# Shaping an antibody against an acyl carrier protein

The antibody Fv studied here covered a largely helical surface on the acyl carrier protein of a Syntrophomonadaceae bacterium. Glutamates made this surface acidic, and leucines and isoleucines lay among them.

Target sequence: MREKKSTLINVIREMVAEVLEIQLSTVSLDSRFGKDLKEDSLAVTEILLQLEEKYGIDIPEDTAQDIGTVRDLVEYMEKRFKEG

Starting Fv: VH: EVQLQQSGPELVKPGASVKISCKASGYTSTSYTMNWMKQSPEKSLEWIGEIKSGTGSTTDNQKFKAKATLTVDKSSSTAYMQLKSLTSEDSAVYYCARTRLRYWGQGTSVTVSS VL: DIVLTQSPASLAVSLGQRATISCRASESVKFRRFNLMQWYQQKPGQPPKVLIYAASNLESGVPARFSGSGSGTDFSLNIHPVEEDDIAMYFCQQNLKRPLTFGGGTKLEIK

Predicted starting complex, target first:
Amino acid sequence: MREKKSTLINVIREMVAEVLEIQLSTVSLDSRFGKDLKEDSLAVTEILLQLEEKYGIDIPEDTAQDIGTVRDLVEYMEKRFKEG
Amino acid sequence: EVQLQQSGPELVKPGASVKISCKASGYTSTSYTMNWMKQSPEKSLEWIGEIKSGTGSTTDNQKFKAKATLTVDKSSSTAYMQLKSLTSEDSAVYYCARTRLRYWGQGTSVTVSS
Amino acid sequence: DIVLTQSPASLAVSLGQRATISCRASESVKFRRFNLMQWYQQKPGQPPKVLIYAASNLESGVPARFSGSGSGTDFSLNIHPVEEDDIAMYFCQQNLKRPLTFGGGTKLEIK
């Protein structure tokens, strides 16, 4: 119901699990967007696209290079919501 | 490798409903988004919609919103599409696909005849 | 909706020569540094098979004689050299906006 940090965490975890096609239970805040995706950053790009569409925000092009974990992405989104 | 198995061909009368299934073989539950497409003989592929397996949340092409209902059954890891109020315009091959439309089912032929 | 217009609708090419298929989008399909255009091959009685993703990236297992190029609204699929196995329908598809949309298709034949 409310725009809480816990809601944002779950939204992001669900997006990650669906884009990577892994079990939701294996996605934690410390999960890394990993070595397996370095040469193909399309998965991270897909997650960013879904976040831009869902929240109506514009995520700068350089942002993907600074995001190594699910936590990094959650914290970035929280900052953007405050800047509003 | 993901292999998607769809239910078999359907021959039905106008006004009927059909429910097409799509199941990934060889693997237990993961999170995914299942997409559904229609291909009629003389038309391009049309995207019907998508459903997220984890939440059941859908995004539908407005063209098909009154025609198709997308569901998932978590216990069997099977996605379904129900088509209702069938007419001859609904005769087509229907596909499921996942992983950004990289893995496709074999297709399900639906023929609506009087 | 983003409309994808393929040309030509039909193409006949000699073995060993180059086939070029064009796809034009009614609006840009670029997101960040990626162009979210995909290319498919479809043979009779079979589902589409992805060849190219993100406009220019070759899908694993697809022969290197397939290549994709383009940006924004204008995209091409190239096949060089053309082989007998390439007789098929080819489609472009955009992944930027819902509804996802496909081009009308191009039939490739060997002359």

All structures and binding outcomes described here were computed, not measured. Antibody residues are labelled HC (heavy chain) or LC (light chain), and unlabelled residues belong to the target. Numbering is sequential along each chain and follows no antibody scheme. Each design was built from, and compared with, the best one so far, called the reference.

## CDR-L1 and the heavy-chain loops

Swapping in HC Y32E + HC T33S + LC R32E left the antibody a weaker predicted binder. HC Tyr32 had rested against Glu21, while LC Arg32 had formed a salt bridge with Glu52. The variant could not be placed reliably on the target. Two new carboxylates may have been repelled by the acidic surface, but no single substitution could be blamed.

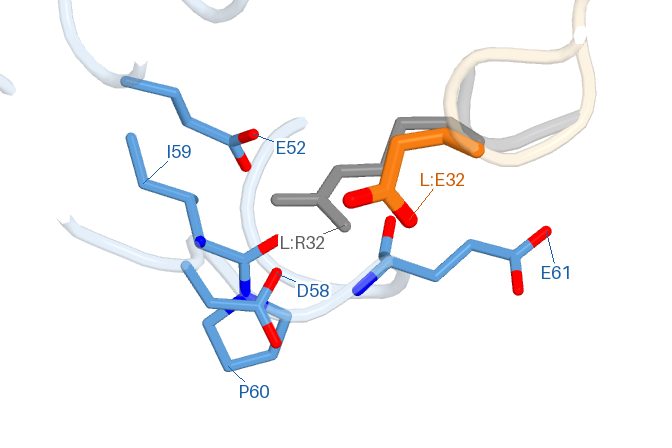
LC R32E, overlaid on the reference pose near target Glu52, Ile59 and Glu61, with the old side chain gray, the new one orange and target residues blue. The close-ups each come from a single predicted structure, whose polar contacts are dashed; some don't hold up in repeat predictions, and the text doesn't count them.

For HC T30G + HC T99F, the computed verdict was strongly detrimental. HC Thr30 had contacted Glu21 and Ile22, and HC Thr99 had hydrogen-bonded to Glu21 through both backbone and side chain. The new pose was too uncertain to show what became of these contacts.

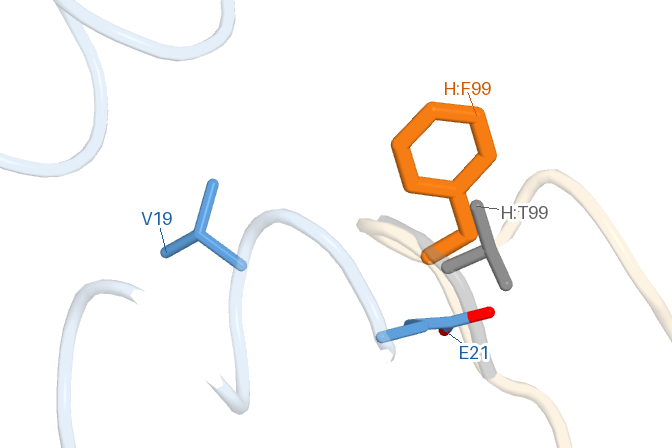
HC T99F, overlaid on the reference pose near target Val19 and Glu21.

The predicted outcome of LC R32L was a large gain of affinity. The arginine's salt bridge to Glu52 and hydrogen bond to the Ile59 backbone disappeared. Leucine still lay against Ile59 and Glu61 and also reached Thr45 and Leu48, suggesting that this partly nonpolar patch suited a compact hydrocarbon better than a charged group. This design became the reference.

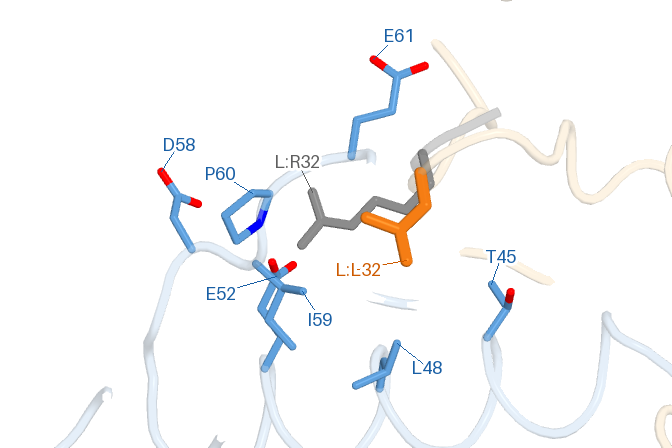
LC R32L among target Thr45, Leu48, Glu52, Ile59 and Glu61.

## Around target Glu18 and Glu21

Introducing HC K52R weakened predicted binding. In the reference, the lysine lay against Glu18, and arginine kept that contact while adding a salt bridge. The contacts therefore did not explain the loss.

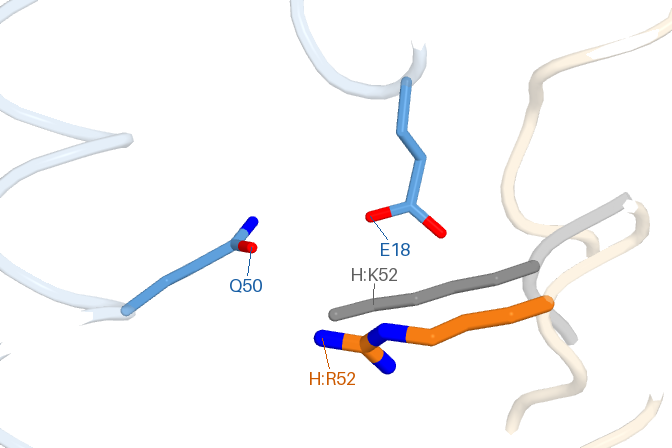
HC K52R beside target Glu18 and Gln50.

The HC T33H + HC T99R design was computed to be detrimental. Histidine hydrogen-bonded to Glu18, which HC Thr33 had only grazed. HC Arg99 gave up threonine's side-chain hydrogen bond to Glu21 but reached Glu39 and the Val19 backbone. The new polar contacts may not have repaid the cost of displacing water.

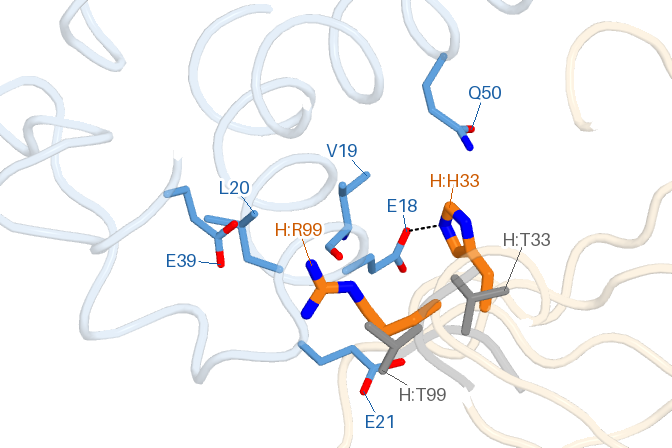
HC T33H + HC T99R with target Glu18, Val19, Glu21 and Glu39.

For HC T33Y + HC R100Y, the prediction was a large loss of affinity. HC Tyr33 spread across Glu18, Val19 and Gln50, hydrogen-bonding to the last, while HC Tyr100 met Glu46 as arginine had. Crowding or the loss of positive charge could have been responsible.

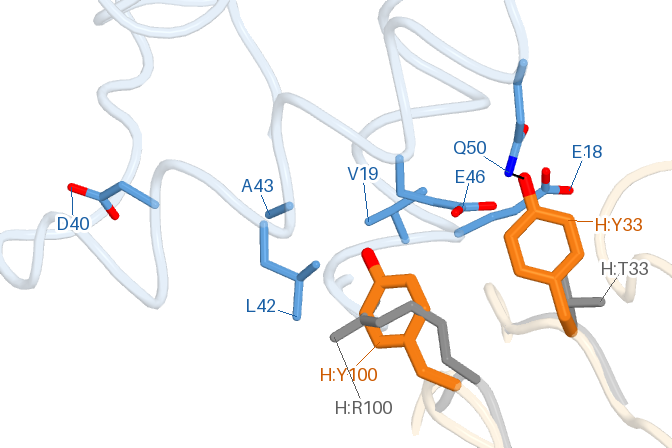
HC T33Y + HC R100Y with target Glu18, Val19, Glu46 and Gln50.

Swapping in HC S31F + HC R98P + LC K30L gave a weaker modelled binder. HC Ser31 had contacted Ala17, Glu18 and the Ile22 backbone, whereas phenylalanine found no lasting partner, and neither did LC Leu30. Proline removed the salt bridge from HC Arg98 to Glu21. The pose shifted, and HC Tyr32 and HC Thr99 also lost their hold on Glu21, suggesting that this network helped to position the antibody.

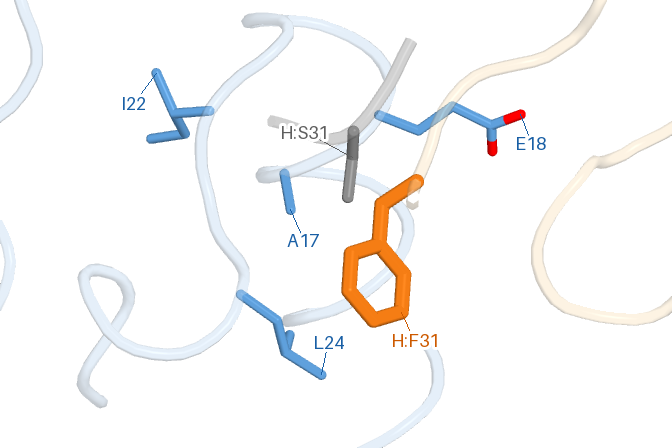
HC S31F near target Ala17, Glu18 and Ile22.

The computed verdict on HC T99F alone was detrimental. Phenylalanine kept the backbone hydrogen bond and packing with Glu21 but lacked threonine's hydroxyl bond. The missing bond was not necessarily the cause, since a rigid aromatic ring may simply have fitted poorly beside a carboxylate.

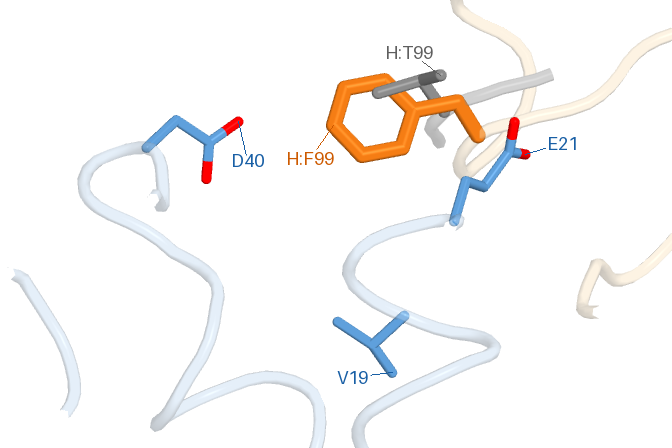
HC T99F near target Val19, Glu21 and Asp40.

## CDR-L1 and CDR-H3

For LC F34A, essentially no change in affinity was predicted. Phenylalanine had covered Ser41, Leu42 and Thr45, whereas alanine only brushed the latter two, and LC Arg33 now leaned on Glu61. The ring appeared dispensable, but the reference was retained.

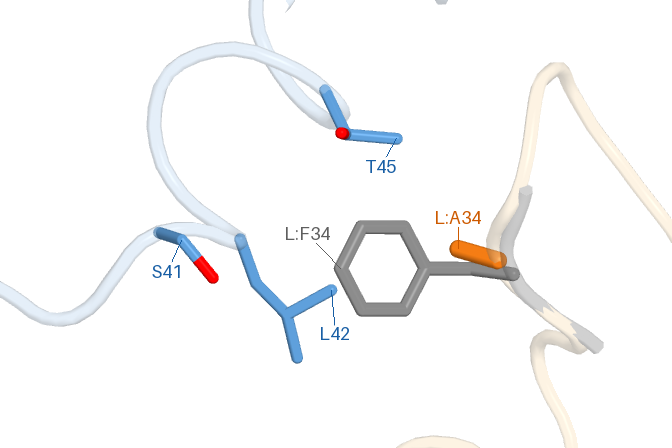
LC F34A facing target Ser41, Leu42 and Thr45.

Introducing HC T99R + LC K30W left an about equally good predicted binder. HC Arg99 traded the side-chain hydrogen bond to Glu21 for one to the Val19 backbone. Tryptophan packed against and hydrogen-bonded to Glu61, which lysine had scarcely reached. Neither substitution was kept.

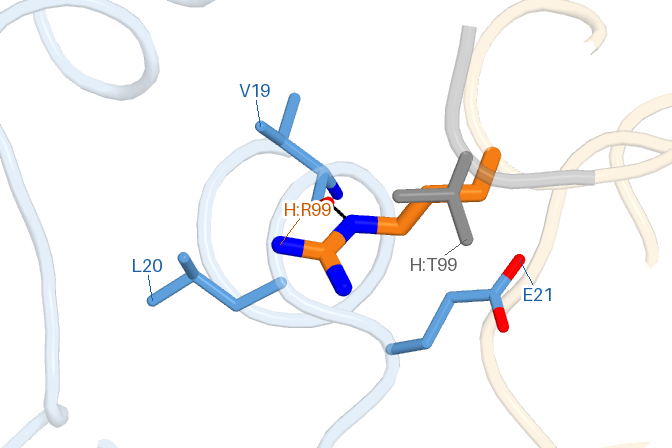
HC T99R beside target Val19, Leu20 and Glu21.

## CDR-H2 and the acidic helices

The HC T33I + HC T55R + LC R98K design was computed to be beneficial. Isoleucine settled against Glu18, HC Arg55 formed a salt bridge with Glu14, and LC Lys98 formed another with Glu53. Their predecessors had made little or no steady contact. HC Ser29 and HC Ser31 also gained contacts with Gln23 and Ile22, respectively. Better charge pairing plausibly helped, although the individual contributions were not separated. All three substitutions entered the reference.

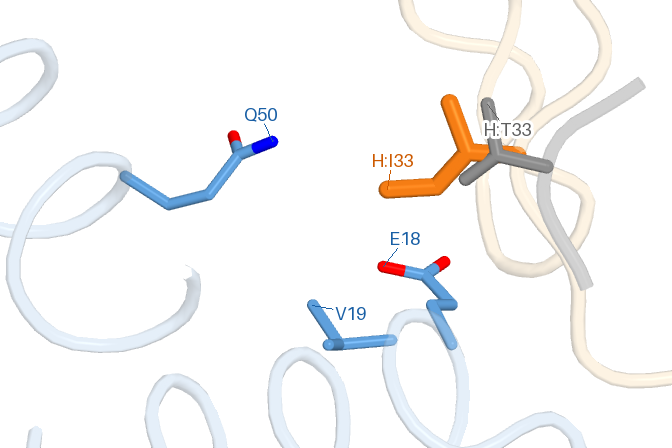
HC T33I near target Glu18, Val19 and Gln50.

The predicted outcome of HC K52R + HC G54V was a gain of affinity. Arginine preserved lysine's hydrogen bond to Gln50 and added a salt bridge with Glu18. Valine retained glycine's backbone hydrogen bond to Glu18 and added packing against Glu14 and Glu18. Because HC K52R alone had been unfavorable earlier, the gain may have come from valine or from the arginine's altered surroundings. Both substitutions were carried forward.

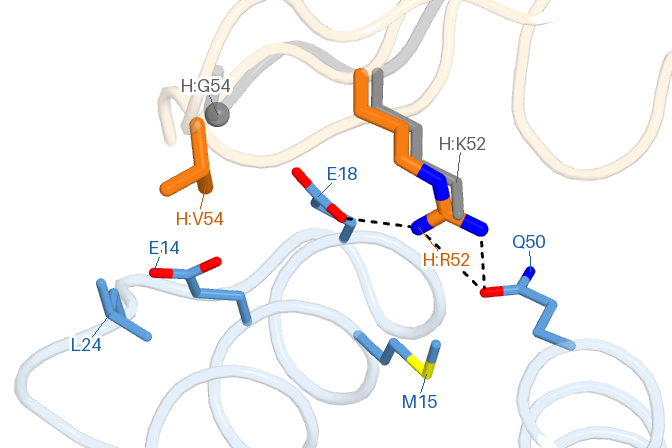
HC K52R + HC G54V with target Glu14, Glu18 and Gln50.

## Around target Glu21, Ser41 and Glu61

Swapping in HC T99R + LC R33Q + LC F34H left predicted binding about the same. HC Arg99 lost both hydrogen bonds to Glu21 but paired with Glu39. LC Gln33 rested against Glu61, and LC His34 kept phenylalanine's contacts while hydrogen-bonding to Ser41. Gains and losses may have cancelled.

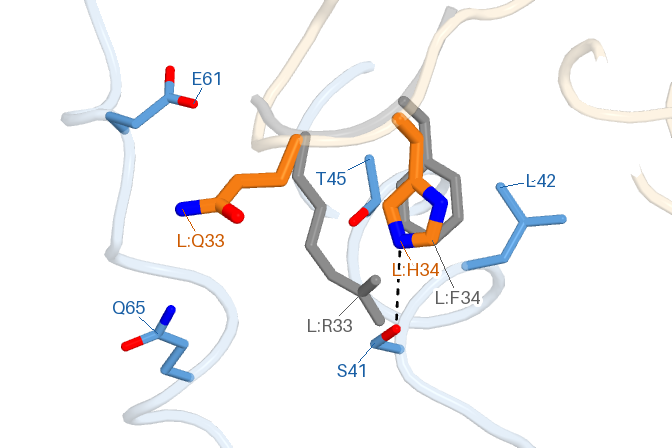
LC R33Q + LC F34H with target Ser41, Leu42, Thr45 and Glu61.

HC T99N was computed to be inconsequential. Asparagine maintained the backbone hydrogen bond and packing with Glu21, which HC Tyr32 now also touched. Threonine's side-chain hydrogen bond thus seemed unnecessary when another small polar residue took its place.

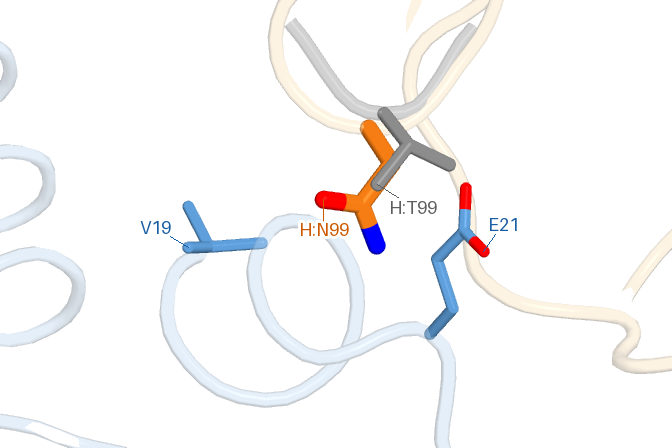
HC T99N beside target Val19 and Glu21.

For LC K30W alone, the prediction was no appreciable change in affinity. Tryptophan again replaced a glancing contact with packing and a hydrogen bond to Glu61, an interaction perhaps too exposed to contribute much.

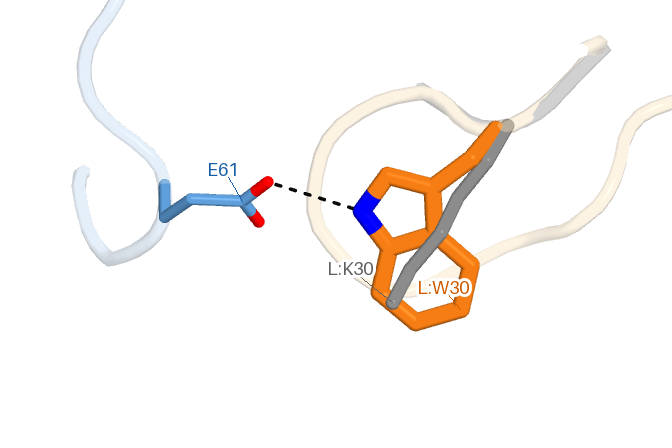
LC K30W beside target Glu61.

Introducing HC T30D + LC F34H gave a modelled binder about as good as the reference. Aspartate lost threonine's marginal contact with Gln23, histidine again hydrogen-bonded to Ser41, and LC Arg33 gained a salt bridge with Glu61. These exchanges apparently offered no net advantage, and the reference stood.

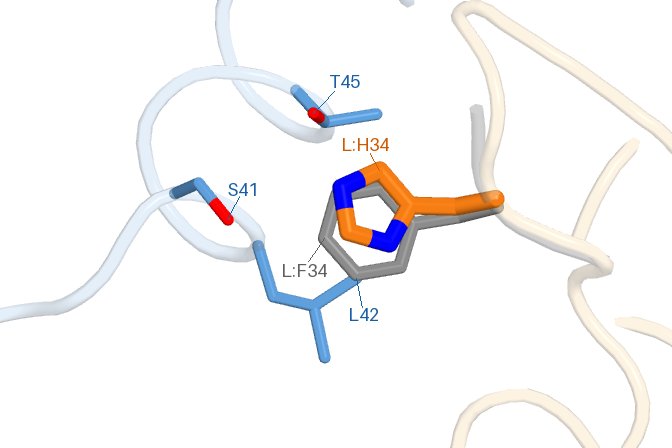
LC F34H facing target Ser41, Leu42 and Thr45.

## The interface as a whole

The best design carried HC T33I + HC K52R + HC G54V + HC T55R + LC R32L + LC R98K. It was predicted to bind far better than the starting Fv, and its interface was modelled with confidence.

Final Fv: VH: EVQLQQSGPELVKPGASVKISCKASGYTSTSYIMNWMKQSPEKSLEWIGEIRSVRGSTTDNQKFKAKATLTVDKSSSTAYMQLKSLTSEDSAVYYCARTRLRYWGQGTSVTVSS VL: DIVLTQSPASLAVSLGQRATISCRASESVKFLRFNLMQWYQQKPGQPPKVLIYAASNLESGVPARFSGSGSGTDFSLNIHPVEEDDIAMYFCQQNLKKPLTFGGGTKLEIK

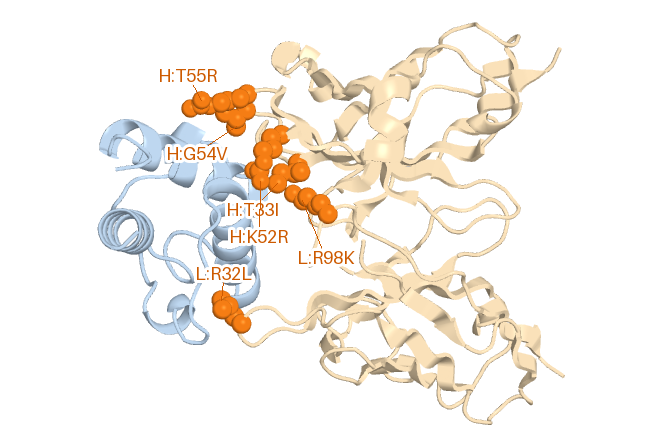
The final complex, with the target pale blue, the antibody pale orange and the substituted side chains as orange spheres.

The predictions favored nonpolar light-chain contacts combined with positive charges facing particular glutamates. Leucine at LC 32, beside Ile59 and Glu61, gave the only improvement traced to a single substitution. LC Phe31 and LC Leu96 covered the patch around Leu49, and LC Tyr53 and LC Ala54 covered Leu42, although none of these four was varied.

On the acidic helices, the favored combination placed branched aliphatic residues at HC 33 and HC 54, arginines at HC 52 and HC 55 opposite Glu18 and Glu14, and lysine at LC 98 opposite Glu53. These were supported only in groups. Around Glu21 and Ile22, the best design retained HC Ser31, HC Arg98 and HC Thr99, with asparagine an acceptable alternative to the threonine. LC 30 and LC 34 tolerated change without benefit.

The predictions disfavored phenylalanine at HC 99. They also went against combinations that put glutamate at position 32 of both chains, placed a ring at HC 33, or removed HC Arg98 or HC Arg100. An extra hydrogen bond or salt bridge was not, by itself, a dependable route to stronger predicted binding.